# Designing a Minibinder for a DUF5808 Protein

How can a small protein cover an oily surface that is interrupted by positive charges? That is the problem posed by this site on a DUF5808 domain-containing protein from the Terrabacteria group, where nonpolar side chains lie among arginines. We approach it with a helical minibinder of 94 residues, whose second and third helices face the target.

Target sequence: MTDKKQKRKGRSPVKNLIGLVSLGLLVTAFVKELRTPTETRTWHGELFGVVPYDLRPPTPTRIRQSLWQPESDRLILPRSFGVGWSVNFARVVELANRRTGDDHA

Starting binder: SIEERIEELEELAEELVEKAYKKLEEDGAPEEMKAFVDGQAMEVYYTIDMLKEVKAYLKAQGGSLSELQEEALETAADILEFKMQMDFQFVINN

Computed backbone of the complex, before any changes:
Amino acid sequence: MTDKKQKRKGRSPVKNLIGLVSLGLLVTAFVKELRTPTETRTWHGELFGVVPYDLRPPTPTRIRQSLWQPESDRLILPRSFGVGWSVNFARVVELANRRTGDDHA
Amino acid sequence: SIEERIEELEELAEELVEKAYKKLEEDGAPEEMKAFVDGQAMEVYYTIDMLKEVKAYLKAQGGSLSELQEEALETAADILEFKMQMDFQFVINN
Repeated sequence: MTDKKQKRKGRSPVKNLIGLVSLGLLVTAFVKELRTPTETRTWHGELFGVVPYDLRPPTPTRIRQSLWQPESDRLILPRSFGVGWSVNFARVVELANRRTGDDHA
Repeated sequence: SIEERIEELEELAEELVEKAYKKLEEDGAPEEMKAFVDGQAMEVYYTIDMLKEVKAYLKAQGGSLSELQEEALETAADILEFKMQMDFQFVINN
């Protein structure tokens, strides 16, 4: 009934599950912060010690840092806003250019 | 092509953002929810801009994109499309 409008790219299978998990994690992060005493509430942290979240208003600096960290070897960085991770485009560029190093110089 | 993919992402982002704001306005949503959508929109637009910058950088190196570079960019675009659908469909549908 409504599933077709939400599945532009793939089929229906995995899409709805990933969306529900992400929604559940976002709600969990929000509830966690609401249950945290006001004096210690920061609106950012990790769920289960591993899933990063950040519910603070984003800034251009934090967004750029979540997308471009050339000093980091990691391909996946904590999102600047929301739950989960983002792609480190600095690492994507390095990997996309990597063939044998100096082959085409 | 990645150029067409990026244009599609820009159009999709504008569509999703517009629909999300319309939903919030129709529901009389609190300012906190509007600020949340503002943050999601800011992140997606910066991410698309970064994708464009990376494409331009890679093209400038070789005059054209290699097959591997094209695949990497299209994969990043697919991930971004998935993220924006998840981010905005939550608001639009609720």

Every structure and binding effect described here is computed, not measured. Each candidate makes replacements in the running best, initially the starting binder, and is compared with it.

## 1. Leu58 to Thr and Asn93 to Leu

This candidate is less likely to bind, by the model. Binder Leu58, in helix 2, only grazes the target's Val93, Ala96 and Asn97, while binder Asn93, in helix 3, has no stable partner. The candidate yields no reliable pose, so contacts cannot explain the loss.

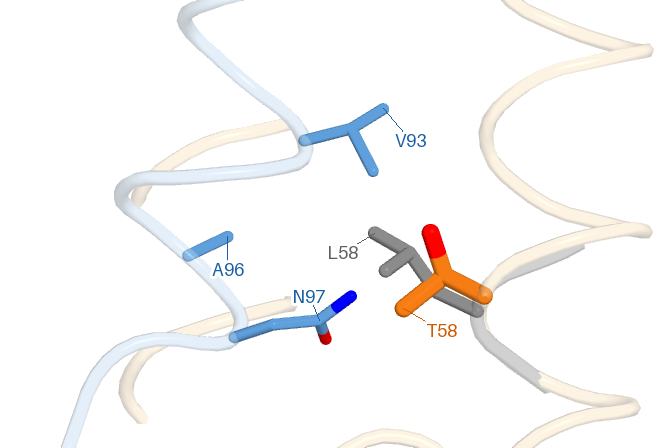
Leu58 to Thr, overlaid on the earlier pose near target Val93, Ala96 and Asn97, with the old side chain gray, the new one orange and target residues blue. These views use one predicted model apiece and draw its polar contacts as dashes; the description keeps to bonds found in a majority of the models.

## 2. Tyr46 to Lys and Lys83 to Gln

The pair is predicted to be neutral, and is not kept. In helix 2, Tyr46 rests on target Pro60 and Ile63, whereas lysine retains only Ile63. In helix 3, Lys83 sits near the like charge of target Arg79, to which glutamine hydrogen-bonds. The effects may cancel, or both may be small.

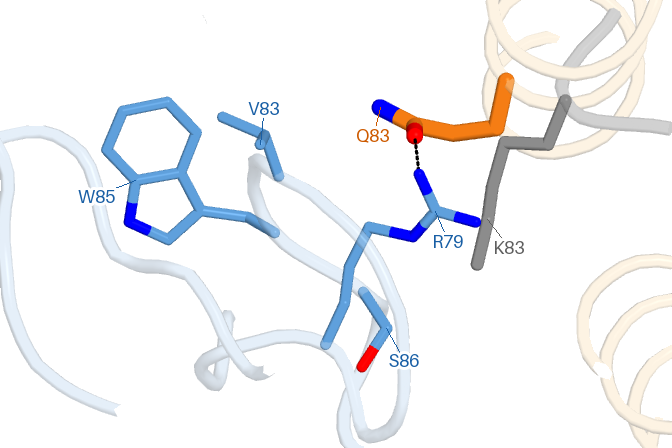
Lys83 to Gln, with target Arg79, Trp85 and Ser86.

## 3. Gln61 to Val

Predicted affinity decreases. Gln61, in helix 2, hydrogen-bonds to target Asn97, which a valine side chain cannot do. That is a plausible cause, although the model finds no dependable pose for this candidate.

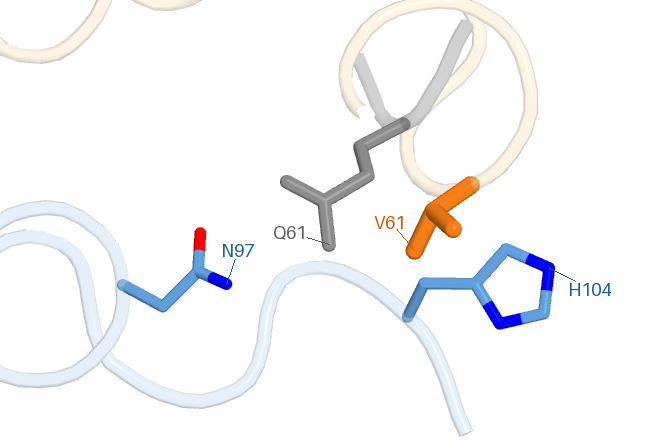
Gln61 to Val, with target Asn97 and His104.

## 4. Gly39 to Glu and Leu58 to Asn

Together these are predicted to be deleterious. Gly39, in helix 2, brushes target Pro58 and Phe81, where a charged side chain might fit poorly. Asparagine also makes binder position 58 polar. With no trustworthy pose, the cause remains open.

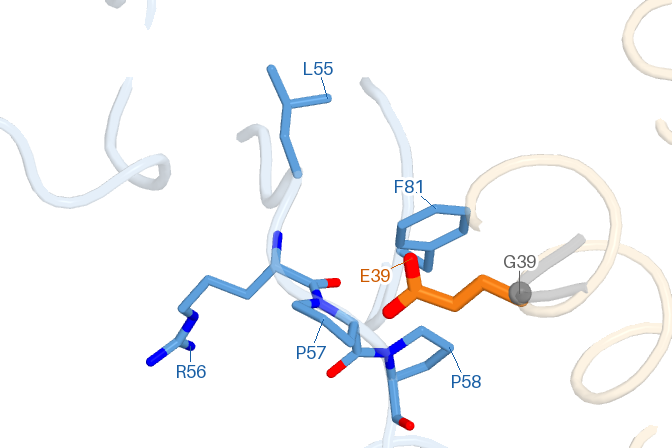
Gly39 to Glu, overlaid on the earlier pose near target Pro58 and Phe81.

## 5. Leu68 to Arg

The candidate is predicted to bind much more tightly and becomes the running best. Leu68, in helix 3, hardly reaches target Leu95 and Ala96. Arginine lies against target Ala96 and Arg98 and hydrogen-bonds to the latter's backbone, while binder Ala72 also settles onto Ala96. A long side chain with a hydrogen-bonding tip appears to suit this edge, despite the positive charge nearby.

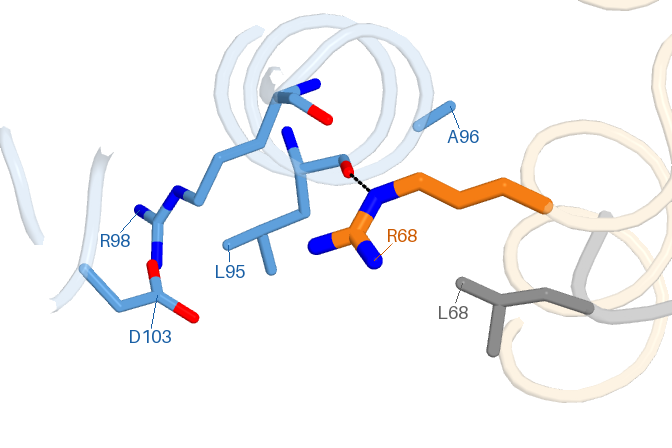
Leu68 to Arg, with target Leu95, Ala96 and Arg98.

## 6. Tyr46 to Ile and Gln89 to Leu

Predicted affinity increases, and both replacements are carried forward. Ile46 keeps the tyrosine's contacts with target Pro60 and Ile63 and adds Arg64. In helix 3, Gln89 merely skims target Lys15, whereas leucine presses against Lys15 and Ile18. Better nonpolar packing could account for the gain at either position.

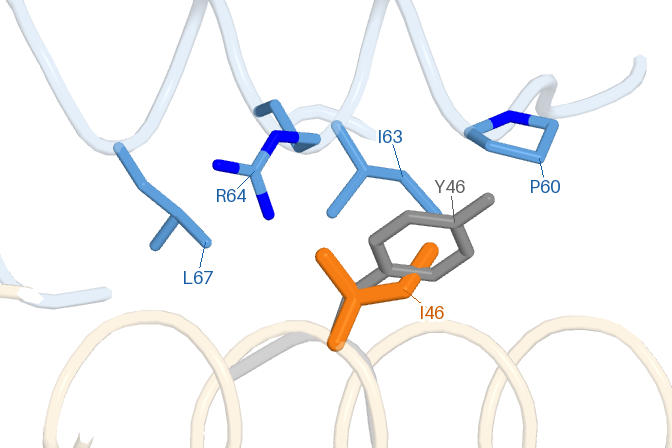
Tyr46 to Ile, with target Pro60, Ile63 and Arg64.

## 7. Phe36 to Glu and Asn93 to Gln

This candidate is far less likely to bind, by the model. Phe36, in helix 2, spans target Leu26, Phe81 and Gly82; glutamate keeps only Phe81 and brings a charge to an oily patch. Binder Asn93 now hydrogen-bonds to target Asn16, and glutamine trades that bond for contact with target Arg11. Either loss could matter.

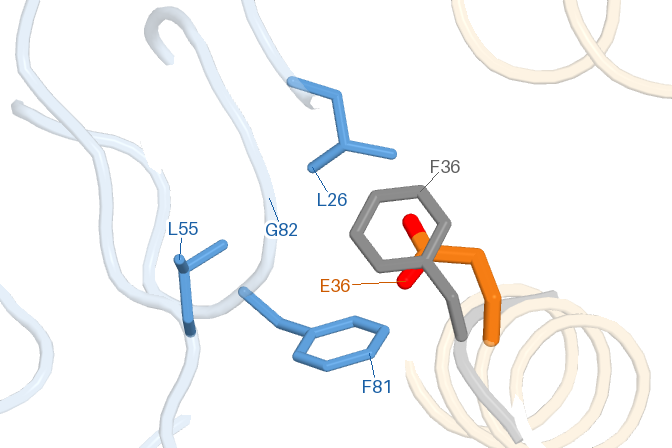
Phe36 to Glu, with target Leu26, Phe81 and Gly82.

## 8. Phe36 to Met

Predicted affinity falls sharply. Methionine is nonpolar, yet like glutamate it retains target Phe81 while losing Leu26 and Gly82. Because this replacement is made alone, it suggests that hydrophobicity is not enough here and that the broad aromatic ring matters.

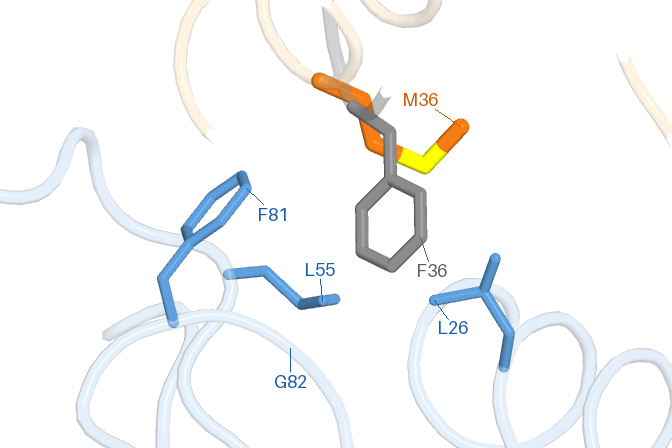
Phe36 to Met, with target Leu26, Phe81 and Gly82.

## 9. Gln40 to Glu and Glu53 to Trp

The pair is predicted to be strongly deleterious. Both positions lie in helix 2 and have at most marginal contacts in the running best. Glu40 forms a salt bridge with target Arg79, and Trp53 meets target Trp68. These attractive-looking contacts do not explain the result, though losses elsewhere, including binder Phe36 with target Gly82, may contribute.

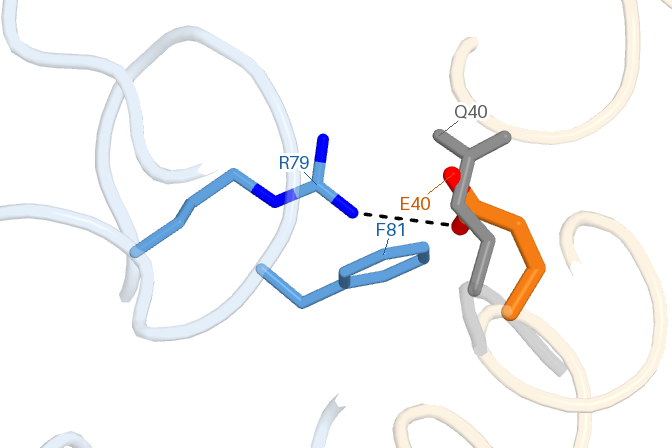
Gln40 to Glu, with target Arg79 and Phe81.

## 10. Thr47 to Ala and Arg68 to Glu

The candidate is predicted to bind much more weakly. Thr47, in helix 2, touches target Leu67 and Phe89, but the smaller alanine reaches only Leu67. Glu68 shifts to target Arg99, abandoning Ala96, Arg98 and the backbone hydrogen bond. Complementary charge apparently cannot make up for the combined losses.

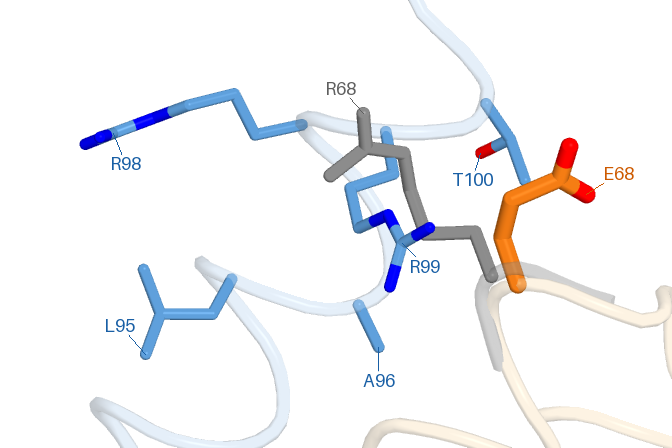
Arg68 to Glu, with target Ala96, Arg98 and Arg99.

## 11. Leu51 to Tyr and Phe90 to Leu

These replacements are predicted to be beneficial, giving a new running best. Tyr51, in helix 2, contacts target Phe89 as leucine did. Leu90, in helix 3, keeps target Ser22 and Leu23 but gives up Gly19 and Leu26. Meanwhile, binder Glu43 and Asp87 gain packing against target Arg79, and binder Leu80 against target Val87. The benefit may come from this wider adjustment, and neither replacement can be credited alone.

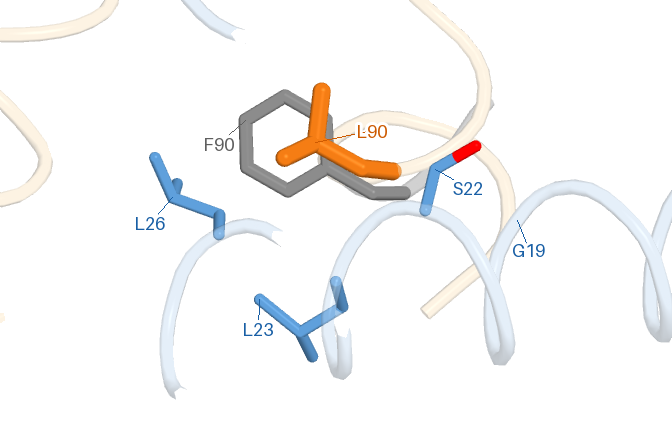
Phe90 to Leu, with target Gly19, Ser22, Leu23 and Leu26.

## 12. Ile46 to Leu and Ala72 to Leu

Predicted affinity decreases greatly. Leu46 keeps target Pro60 and Ile63 but loses Arg64. In helix 3, Leu72 adds target Leu95 to alanine's contact with Ala96, while binder Gln61 loses its hydrogen bond to target Asn97. The added bulk may displace neighbouring contacts, but the replacements are not tested separately.

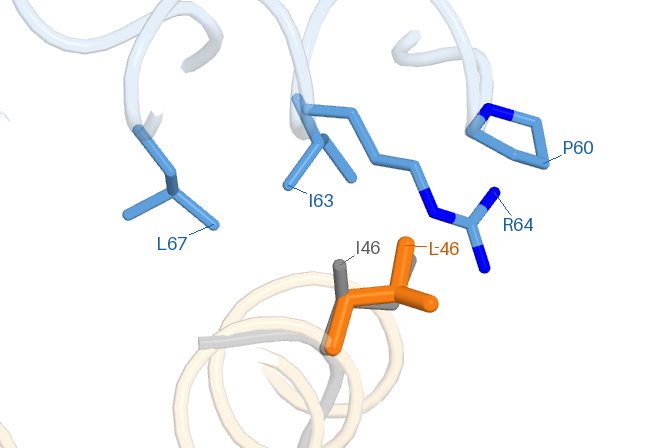
Ile46 to Leu, with target Pro60, Ile63 and Arg64.

## 13. Lys83 to Leu

This replacement is predicted to be neutral, so lysine stays. Leucine preserves contact with target Ser86 and removes the like charge beside target Arg79. Together with the earlier glutamine, this suggests that the apparent repulsion costs little.

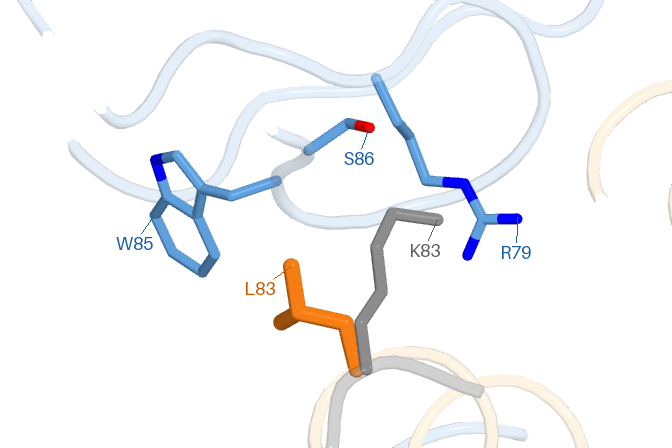
Lys83 to Leu, with target Arg79, Trp85 and Ser86.

## 14. Glu15 to Asp and Leu89 to Trp

By the model, this candidate is much less likely to bind. Binder position 15, in helix 1, has no lasting target contact with either side chain. Trp89 leaves target Lys15 and Ile18 for Asn16, Gly19 and Leu20. The bulky ring is the likelier cause, although aspartate could also weaken helix 1.

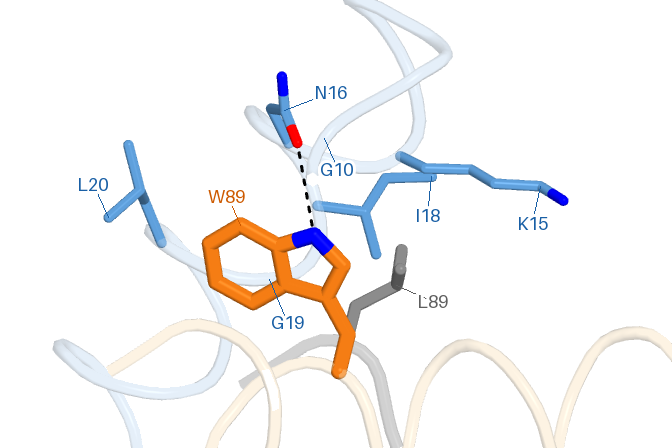
Leu89 to Trp, with target Lys15, Asn16, Ile18, Gly19 and Leu20.

## 15. Glu43 to Trp and Leu80 to Met

The pair is predicted to be highly deleterious. Glu43, in helix 2, contacts target Ile63 and forms a salt bridge with Arg79. Tryptophan spreads farther, onto target Ser66, Leu67, Ser80 and Phe81, but cannot pair with the charge. In helix 3, Met80 moves from target Val87 to Phe89. Broader contact evidently does not guarantee a better fit.

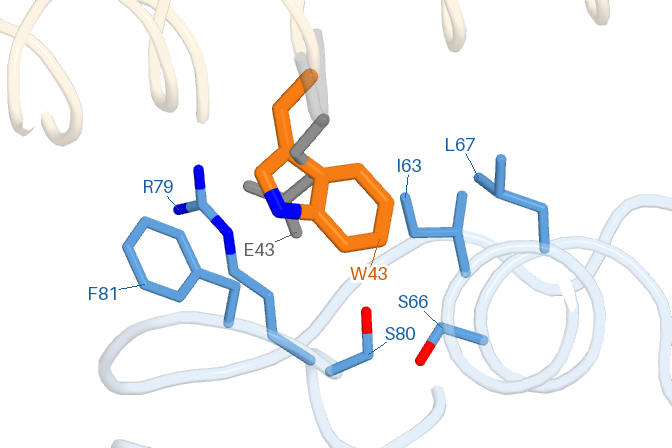
Glu43 to Trp, with target Ile63, Leu67, Arg79 and Phe81.

## 16. Met42 to Val and Gln61 to Leu

This candidate is predicted to bind far more weakly. Met42, in helix 2, stretches across target Pro58, Thr59, Pro60 and Ile63; the short valine scarcely reaches Ile63. Leu61, like valine at that position, cannot hydrogen-bond to target Asn97. Both losses probably contribute.

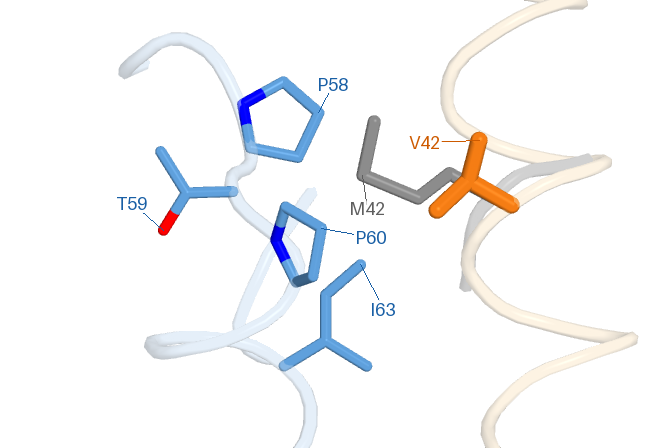
Met42 to Val, with target Pro58, Thr59, Pro60 and Ile63.

## 17. Met50 to Leu

Predicted affinity decreases. Met50, in helix 2, nestles among target Leu67, Trp68 and Phe89. Leucine misses Trp68, and binder Leu80 loses target Val87. Methionine's longer, unbranched chain seems to fit this aromatic cluster better.

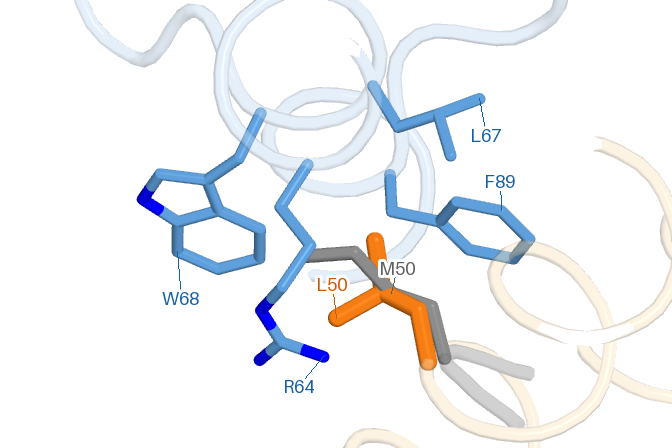
Met50 to Leu, with target Leu67, Trp68 and Phe89.

## 18. Glu43 to Leu and Leu80 to Phe

The candidate is far less likely to bind, by the model. Leu43 keeps target Ile63 but forfeits the Arg79 salt bridge, and Phe80 loses target Val87 without finding another stable partner. Both candidates that remove Glu43 also replace Leu80, so the importance of each remains an inference.

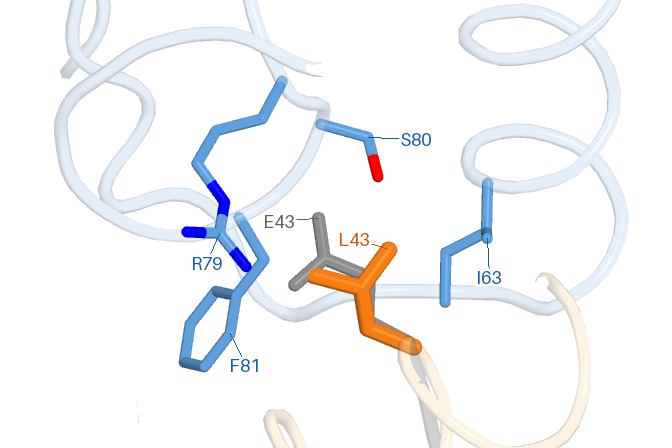
Glu43 to Leu, with target Ile63, Arg79 and Phe81.

## What the target wants

The best design overall is candidate 11, which carries Ile46, Tyr51, Arg68, Leu89 and Leu90. It has a confidently modelled interface and is predicted to bind much more tightly than the starting binder.

Final binder: SIEERIEELEELAEELVEKAYKKLEEDGAPEEMKAFVDGQAMEVYITIDMYKEVKAYLKAQGGSLSERQEEALETAADILEFKMQMDFLLVINN

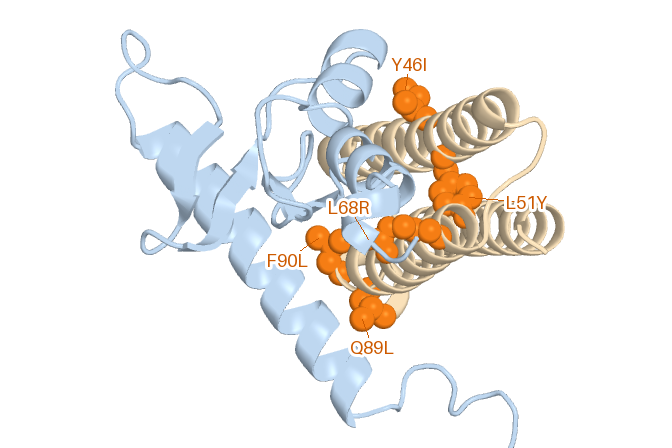
The final complex, with the target pale blue, the binder pale orange and the side chains that differ from the start as orange spheres.

The predictions favor closely fitted nonpolar side chains along helix 2. Single replacements support an aromatic Phe36 against target Leu26 and Phe81, and a flexible Met50 among target Leu67, Trp68 and Phe89. Paired replacements point, less firmly, to a long Met42 and a branched Ile46 over target Pro60 and Ile63, and to Thr47 and Tyr51 against target Phe89. On helix 3, they favor leucines at 80, 89 and 90.

Among polar contacts, the predictions most clearly favor a long Arg68 reaching target Arg98 and a hydrogen-bonding Gln61 facing target Asn97. Acidic Glu43 and Asp87 pair with target Arg79 in the final model, while binder position 83 appears tolerant.

The predictions argue against losing the ring at binder position 36 or making position 61 nonpolar. With less certainty, they disfavor shortening 42 or 47, making 58 polar, removing the acid at 43, and adding bulk at 72, 80 or 89.